User: Methionine is the signature of this site on a polyketide cyclase, recurring along a helical stretch bordered by charged side chains.

The target sequence is: MAITFEHGIDLPHSPHEVFTLLDDYSKVPLWLKRCEGVAKQGTGPNKVGDKLRYAYNEAGRHGLMDGVITAYETDRHMAYRYFDKMMAVAVEFRMAPNGEGTRLTHRIEITPHSFMAKLMTPMFRMKLPRQTVQTMENVRALLARSSVVALSEAERQH

The starting minibinder is: MSQLEQFRRAIKKYKKAKIPLGGLLPRAEDVLENGGDDEETDEKIAELLDLLMEKFYKEADEND

Computed backbone of the complex, before any changes:
């Protein structure tokens, strides 16, 4: 009953650069269209078991999901499980070195458990691939924009 | 499978289960009858998916 999709892209940025962008929760709304915000409950460095709050807008509906970090390996792997009364959503990013760049893989798994969430399964199945691909292209664009700014600053310092 | 064929399957499933689609049903059937494998059809489907999801989310909130 779970709906899954996985997509990979090659990026000309190091795993550290990619990880640093994805690990900055203040920037999640910049690459995840539906996201209105992600906040960690508590302080200190991120670790498995840390709790998150995810705010979103889907089809005009504002919602909240509780979340937990389920994997955290600096520069290599991060994963989360978000949930509410309707469904659970597993989110995963993996970064593998690829020359001086990165192979970034993103996986999403939606597990509906309420009646209405199960009714919406065909719509989730139709929307998930396009949303995932677009999310990954947004990450690519954001990284490319950041590199251009850094290069311009380095040129000014010469 | 094309977006149109996936949409056809979803609408057929909802109709068989007697899920009320209201005014969205005539619009959905128009797209299924007149649409093709093109960007205009995909945009219409995307709009209808958003409206259907909004309807189902509102029903979920009201029933909980």
């Amino acid at each position: 009953m779970a709906i899954t999709f996985e997509h990979g892209i090659d990026l000309p940025h190091s795993p550290h650069e990619v990880f640093t962008l994805l690990d900055d929760y203040s920037k999640v709304p910049l690459w995840l269209k539906r996201c209105e915000g992600v906040a960690k409950q508590g302080t200190g460095p991120n670790k498995v078991g840390d709790k998150l709050r995810y705010a979103y807008n889907e089809a005009g509906r504002h919602g909240l999901m509780d979340g937990v970090i389920t994997a955290y390996e600096t520069d290599r792997h991060m994963a989360y499980r978000y949930f509410d009364k309707m469904m659970a959503v597993a989110v995963e990013f993996r970064m593998a070195p690829n020359g001086e760049g990165t192979r970034l893989t993103h996986r999403i798994e939606i597990t509906p458990h309420s009646f209405m969430a199960k009714l919406m399964t065909p719509m989730f199945r139709m929307k998930l691939p396009r949303q995932t691909v677009q999310t990954m292209e947004n990450v690519r664009a954001l990284l490319a924009r950041s590199s251009v700014v850094a290069l311009s600053e380095a040129e000014r310092q010469h | 499978m094309s977006q149109l064929e996936q949409f056809r399957r979803a609408i057929k499933k909802y109709k068989k289960a007697k899920i009320p689609l209201g005014g969205l049903l005539p619009r959905a059937e128009d797209v299924l009858e007149n649409g093709g494998d093109d960007e205009e059809t995909d945009e219409k489907i995307a709009e209808l998916l958003d409206l259907l999801m909004e309807k189902f989310y509102k029903e979920a909130d009201e029933n909980d």

How do they fit together?

Reply: The binder's third helix lies across target M116, L119, M120 and M123, with charged residues reaching target R61, K85 and K127. Its first helix meets target L119 and M126. Every structure and outcome here is computed, with no measured affinity behind it.

User: Take each step against the working design, the best so far. Does the binder's L49M, E54K, Y57R variant bind differently?

Reply: It seems to: predicted binding weakens. In the third helix, M49 keeps leucine's contacts and K54 still only grazes target A59. R57 gains a hydrogen bond to target Y56 but gives up tyrosine's contacts with target E58 and M86. It also puts positive charge beside target R61, a plausible cost.

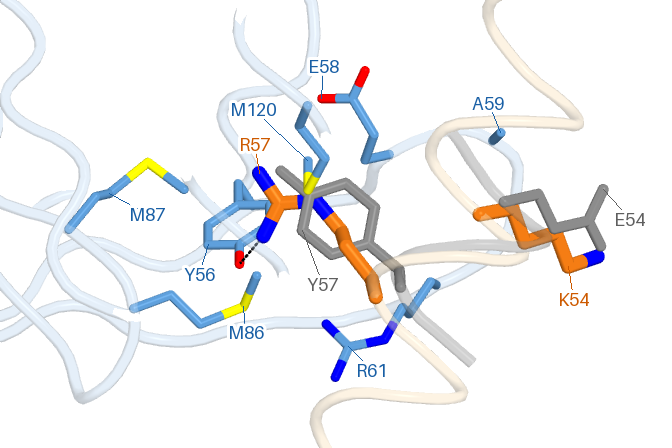
Y57R and E54K near target Y56, A59 and R61, with old side chains gray, new ones orange and target residues blue. In every panel, a dashed line is a polar contact in that particular model; the text goes by what most predictions agree on, which may be fewer bonds.

User: Suppose A46F, L49I and E59I are introduced. What happens?

Reply: Predicted binding improves, and this becomes the working design. All sit in the third helix. Alanine 46 has no steady partner, whereas phenylalanine reaches target M126, K127 and R130. I49 keeps leucine's partners, and I59 settles against target M116, which glutamate only brushes. Added nonpolar contact probably helps, though the credit is shared.

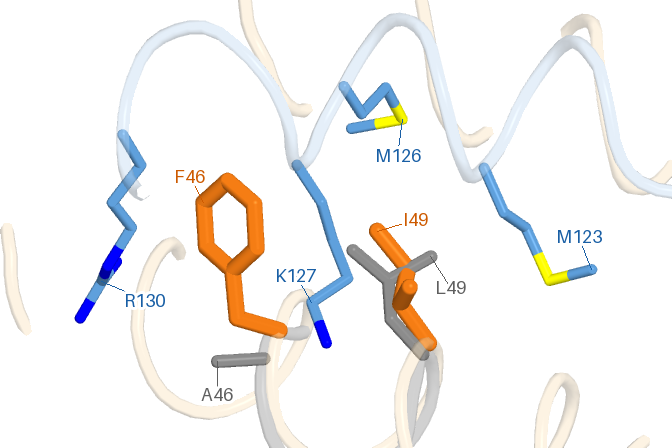
L49I and A46F beside target M123, M126, K127 and R130.

User: Tag Q6M, F7Y, F46Y, I49L as better, worse or a tie.

Reply: Worse, by prediction. First-helix M6 and Y7 still meet target M126, and L49 keeps the same partners. Y46 trades packing against that methionine for a hydrogen bond to its backbone. The contacts change too little to explain the decline.

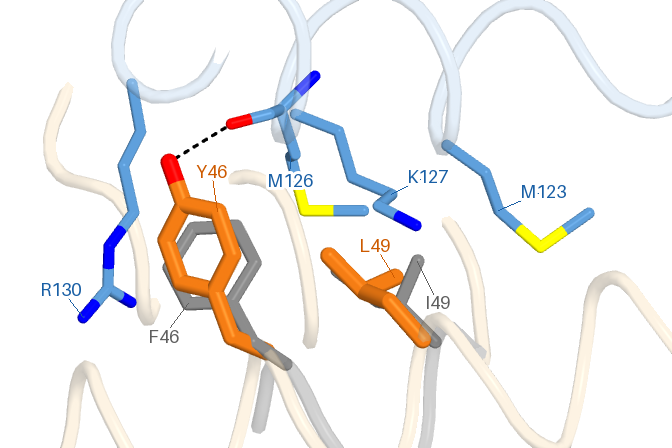
F46Y and I49L beside target M123, M126, K127 and R130.

User: True or false: I19F, M53F, E54V and D64Q together change binding very little.

Reply: False; modelled binding deteriorates. Loop residue F19 stays on target L119 and V54 meets target A59. F53 keeps methionine's hydrophobic partners but loses target E58, while the terminal Q64 drops the salt bridge to target K85. That lost charge pair, or a rigid ring replacing a flexible chain, may be responsible.

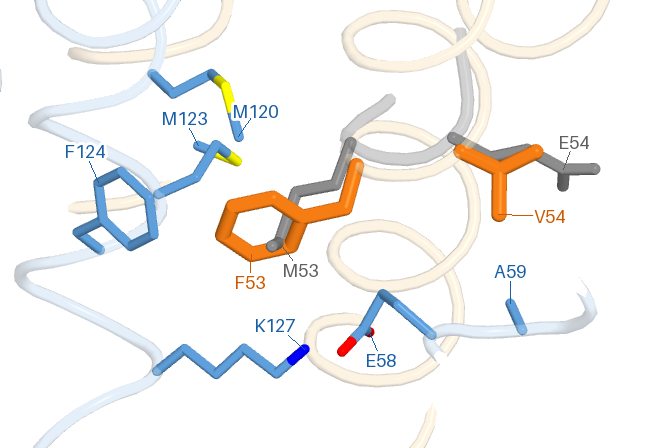
M53F and E54V near target E58, A59, M120 and F124.

User: Tell me whether Q3F, D42N and Y57D affect binding.

Reply: They seem to: predicted binding weakens. F3 in the first helix gains contact with target M126, and N42 loses a marginal touch on target R130. D57 forms a salt bridge with target R61 but leaves target E58, M86 and M120. A complementary charge apparently does not replace the ring's broad coverage.

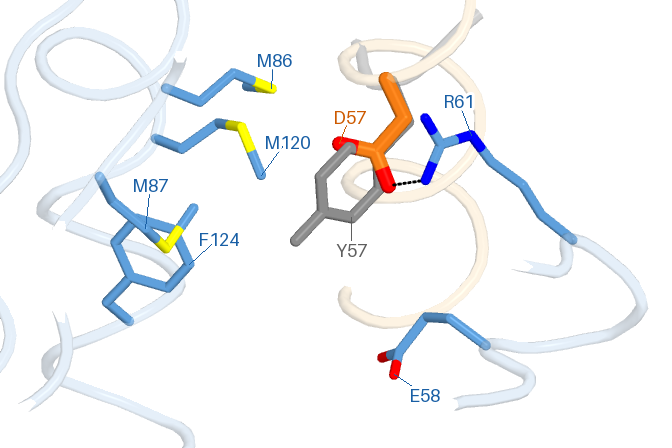
Y57D near target E58, R61, M86 and M120.

User: What would Q3L, F46L, F56M and Y57F do?

Reply: Probably little, as the prediction is about level, so the working design stays. L3 rests on target M126, and M56 adds target L119 and M123 to its contacts with M116 and M120. F57 keeps all of tyrosine's partners, suggesting the hydroxyl is dispensable. L46 retains only target R130, so gains and losses may cancel.

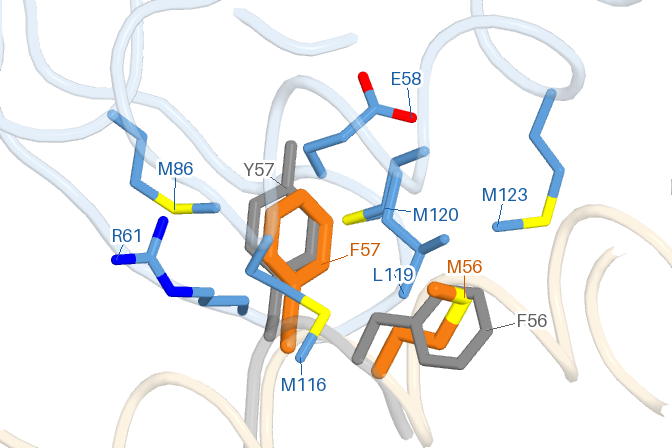
Y57F and F56M near target R61, M86, M116, L119 and M120.

User: Better, worse or a tie for A10D, Y14W, I49S, D61E?

Reply: Far worse in the prediction. In the first helix, D10 puts a charge against the target's nonpolar P122, while W14 keeps the hydrogen bond to the backbone of target L119 but shifts its packing toward P122. E61 preserves the salt bridge to target R61. Small, polar S49 loses target M123 and M126, and binder Q6 and F7 also leave M126. Uncovering those methionines is a likely cost.

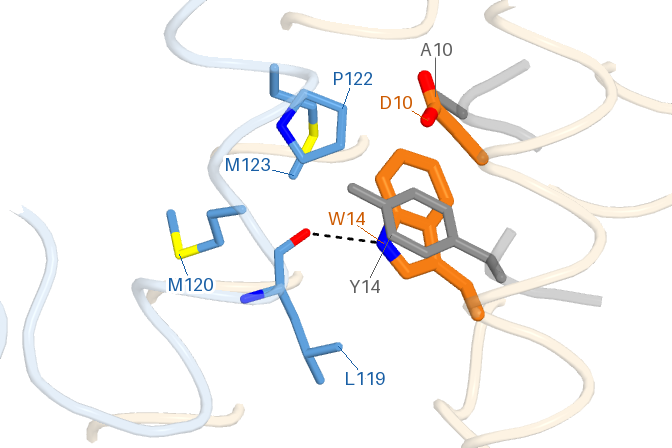
Y14W and A10D beside target L119, P122 and M123.

User: True or false: F7N, I19F and L52M leave binding much as it is.

Reply: False; predicted binding falls sharply. N7, F19 and M52 still touch target M126, L119 and M123 respectively. The losses appear nearby: binder Q6 and F46 leave target M126, and binder Y14 no longer rests against target L119. The mutations may disturb how the binder's helices sit together.

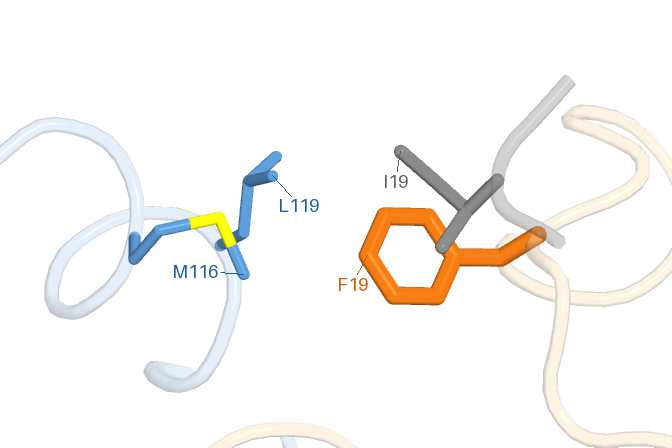
I19F beside target M116 and L119.

User: Do A10L, Y14F, L52G and D61L affect binding?

Reply: They seem to: modelled binding weakens greatly. L10 adds target M123, but F14, lacking a hydroxyl, loses both the hydrogen bond and the packing at target L119. G52 all but abandons target M123, and glycine tends to destabilize helices. L61 exchanges the salt bridge to target R61 for contact with target K85. Any of these losses could contribute.

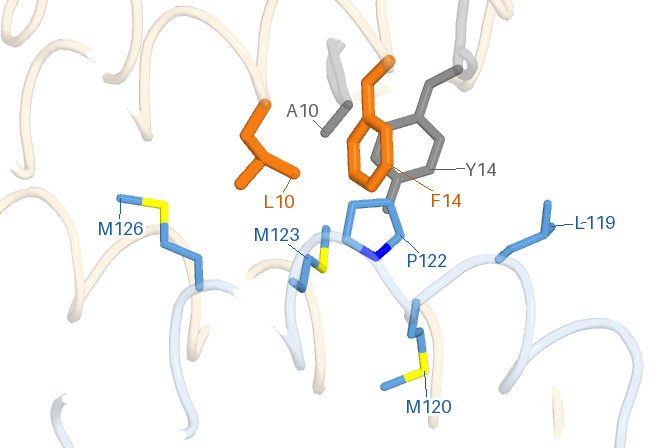
Y14F and A10L near target L119, P122 and M123.

User: Suppose the binder carries I19V, M53V and Y57R.

Reply: Predicted binding weakens. V19 loses target L119, and V53 keeps only target M120 and F124 from methionine's broad patch. R57 finds a salt bridge with target D84 and still touches target M86, but leaves target E58, R61 and M120. The shorter valines probably leave hydrophobic surface poorly covered.

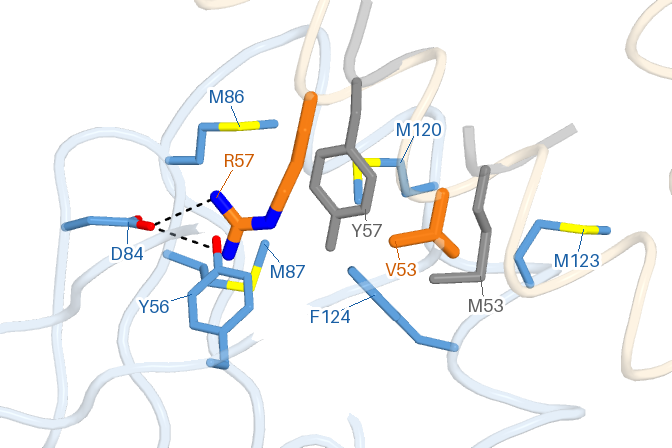
Y57R and M53V near target D84, M86, M120 and F124.

User: How would you tag Q6F, I19T, L52Y?

Reply: Worse, as computed. F6, T19 and Y52 keep their respective target partners, M126, L119 and M123. Target P122 loses binder A10 and gains binder Y14. These modest changes offer no clear explanation.

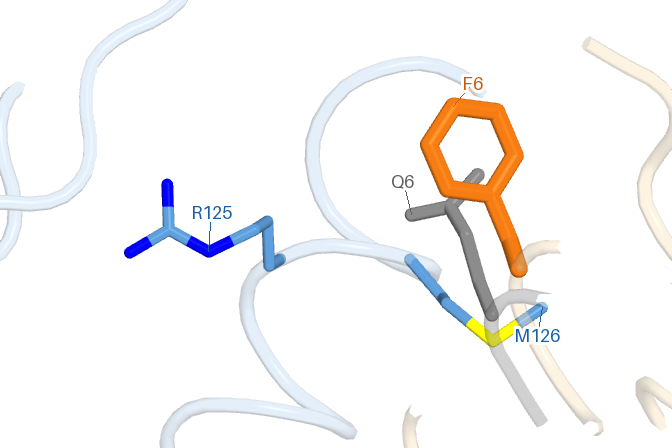
Q6F beside target R125 and M126.

User: True or false: I19V, F46L and F56D make little difference.

Reply: False; predicted binding deteriorates sharply. V19 moves from target L119 to M116, and L46 loses target M126. D56 puts a carboxylate against target M116 and M120, which cannot offset the cost of stripping away its water. That mismatch is a likely contributor. Binder Y14 also loses its hydrogen bond, and binder M53 leaves target M123.

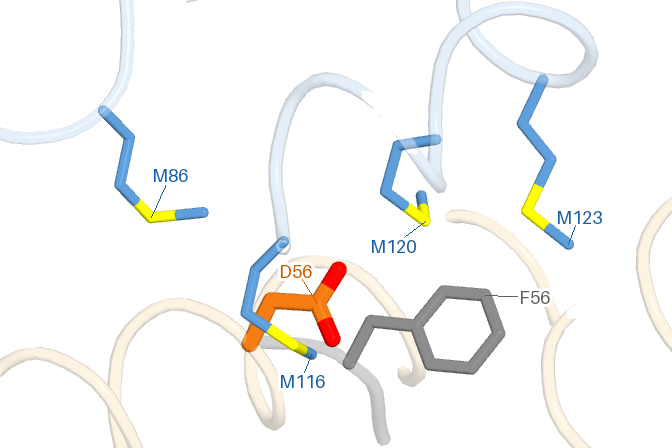
F56D near target M116, M120 and M123.

User: Tell me whether Q3L, L52I, F56M and Y57F affect binding.

Reply: They seem to: predicted binding improves, making this the working design. L3 rests on target M126, I52 stays on target M123, M56 adds target L119, and F57 keeps tyrosine's partners. The earlier tie shares Q3L, F56M and Y57F, so the advantage over it points to I52, to keeping F46, or to both. The contacts do not settle which, especially as F46 now touches only target R130.

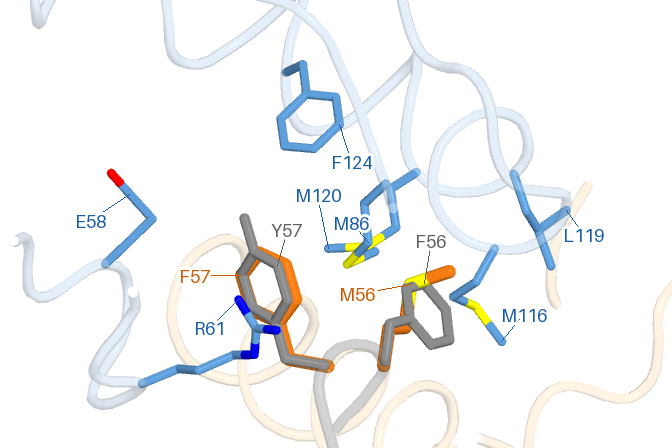
Y57F and F56M near target R61, M86, M116, L119 and M120.

User: What would happen with Y14H, E43V and E54V?

Reply: Binding is expected to weaken. H14 keeps the hydrogen bond to the backbone of target L119, but the smaller ring no longer rests against that residue. In the third helix, V43 removes a salt bridge to target R130, while V54 still meets target A59. Either loss could matter.

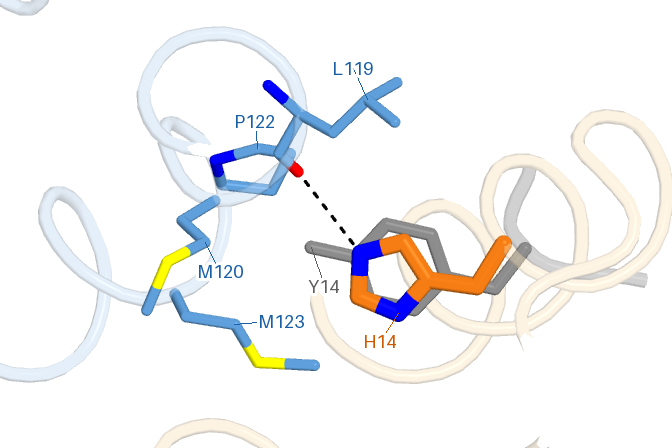
Y14H beside target L119, P122 and M123.

User: Choose a tag for F7A, K13V, F46W, M53D.

Reply: Far worse, by prediction. A7 nearly loses target M126, V13 stays at the fringe, and W46 adds target M126 and K127. D53 gains a salt bridge to target K127 but gives up target E58, M120 and F124, and binder Y14 loses its hydrogen bond. Placing a charge in the middle of the hydrophobic patch probably outweighs the new contacts.

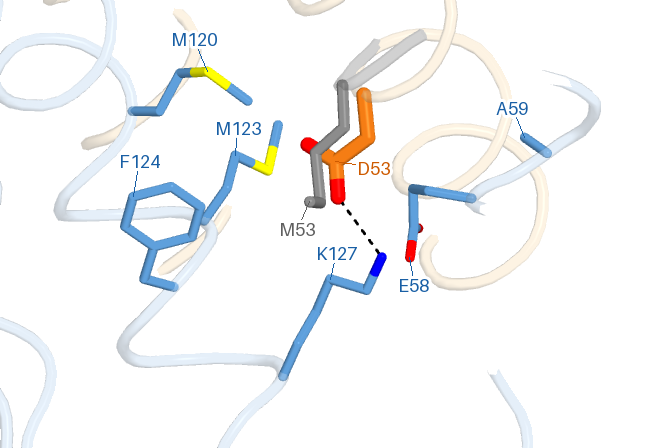
M53D near target M120, M123, F124 and K127.

User: True or false: Q6Y, Y14V and F57N hardly alter binding.

Reply: False; modelled binding declines. Y6 stays on target M126. V14 cannot offer the side-chain hydrogen bond to target L119 and only skims target M123. N57 keeps target R61 but loses target E58, M86 and M120. Removing rings from both positions likely leaves too little surface in contact.

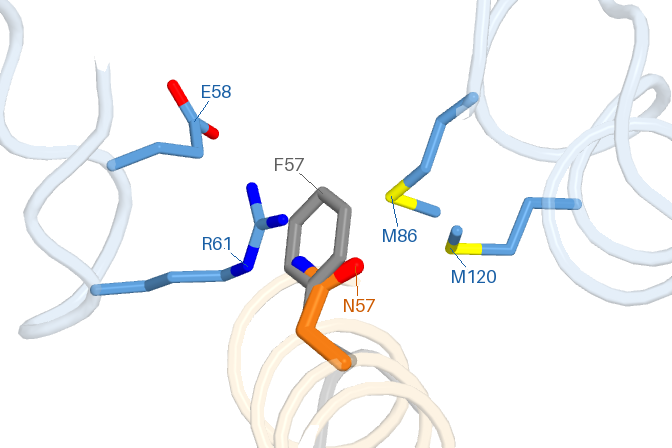
F57N near target E58, R61, M86 and M120.

User: Is binding affected by Q6T, Y14F and F46G?

Reply: It seems so: predicted binding weakens greatly. T6 still meets target M126. F14 retains packing against target L119 and M123 but loses the hydrogen bond. G46 has almost no contact with target R130, and binder E43 loses its salt bridge there too. The missing hydroxyl and a glycine within the helix are both plausible causes.

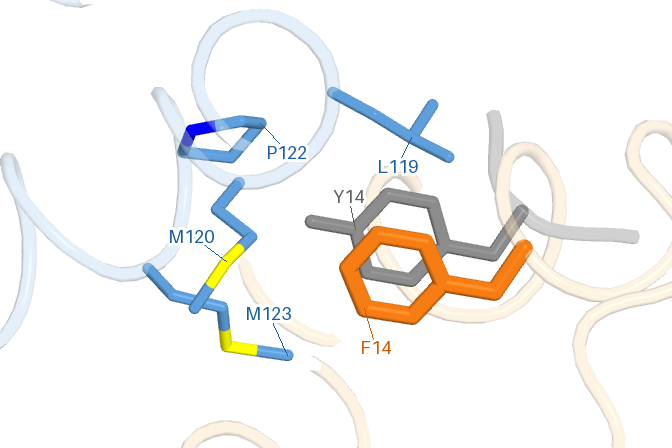
Y14F beside target L119, P122 and M123.

User: Suppose D50Y, E54W and F57Q go in.

Reply: Predicted binding drops steeply, and the binder shifts position. Y50 removes a like-charge approach to target E58 and hydrogen-bonds to target Y56, but forfeits the salt bridge to target K127. W54 moves from target A59 to R61 and M86, while Q57 keeps only M86. Binder I19 also leaves target L119. The bulky new rings may push the third helix out of place.

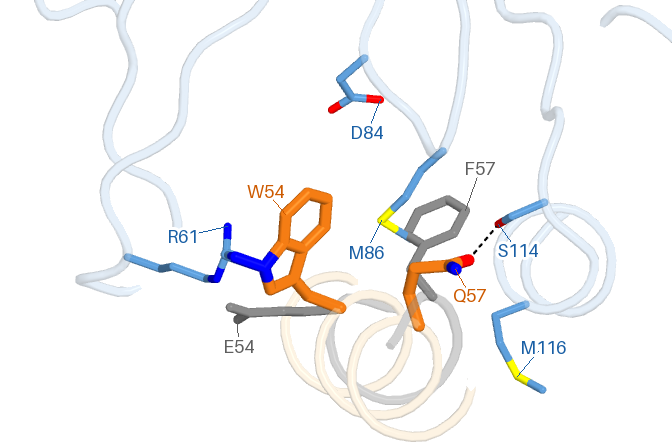
F57Q and E54W near target R61, D84 and M86, with the old binder laid onto the new pose.

User: Which design comes out best overall?

Reply: The one carrying Q3L, A46F, L49I, L52I, F56M, Y57F and E59I. It is predicted to bind far better than the start, with a confidently modelled interface.

Its sequence is: MSLLEQFRRAIKKYKKAKIPLGGLLPRAEDVLENGGDDEETDEKIFELIDLIMEKMFKIADEND

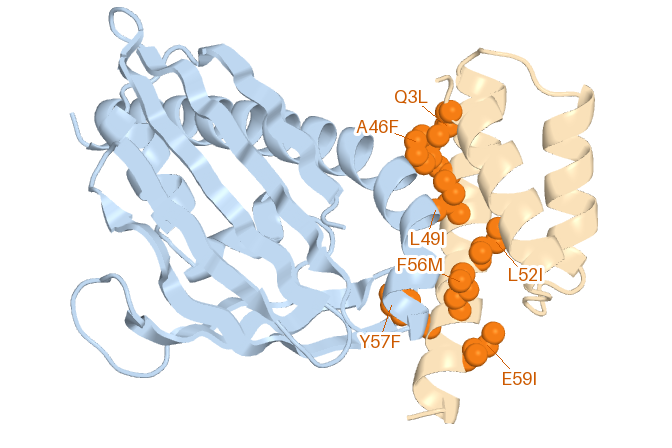
The final complex, with the target pale blue, the binder pale orange and side chains that differ from the start as orange spheres.

User: What does this target want from a binder?

Reply: The predictions favor broad nonpolar coverage of its methionine-rich surface, though mutations come in groups, so individual preferences are inferences. On the binder's third helix, that means flexible M53 across target M120, M123 and F124, hydrophobic M56 and I59 against target M116, and isoleucines at 49 and 52 against target M123. An aromatic ring at binder 57 covers target R61, M86 and M120, and binder F46 lies against target R130.

On the binder's first helix, L3, Q6 and F7 gather around target M126. Binder Y14 offers target L119 both a ring and a backbone hydrogen bond, with loop residue I19 alongside. Every variant replacing Y14 or I19 is predicted to bind worse.

Acidic residues are favored around the edge, where binder E43, D50, D61 and D64 pair with target R130, K127, R61 and K85 respectively. The predictions disfavor charge at binder 53, 56 or 57, even where it makes a salt bridge, along with small polar replacements for hydrophobic contacts, glycine in the third helix, and bulky rings together at 50 and 54.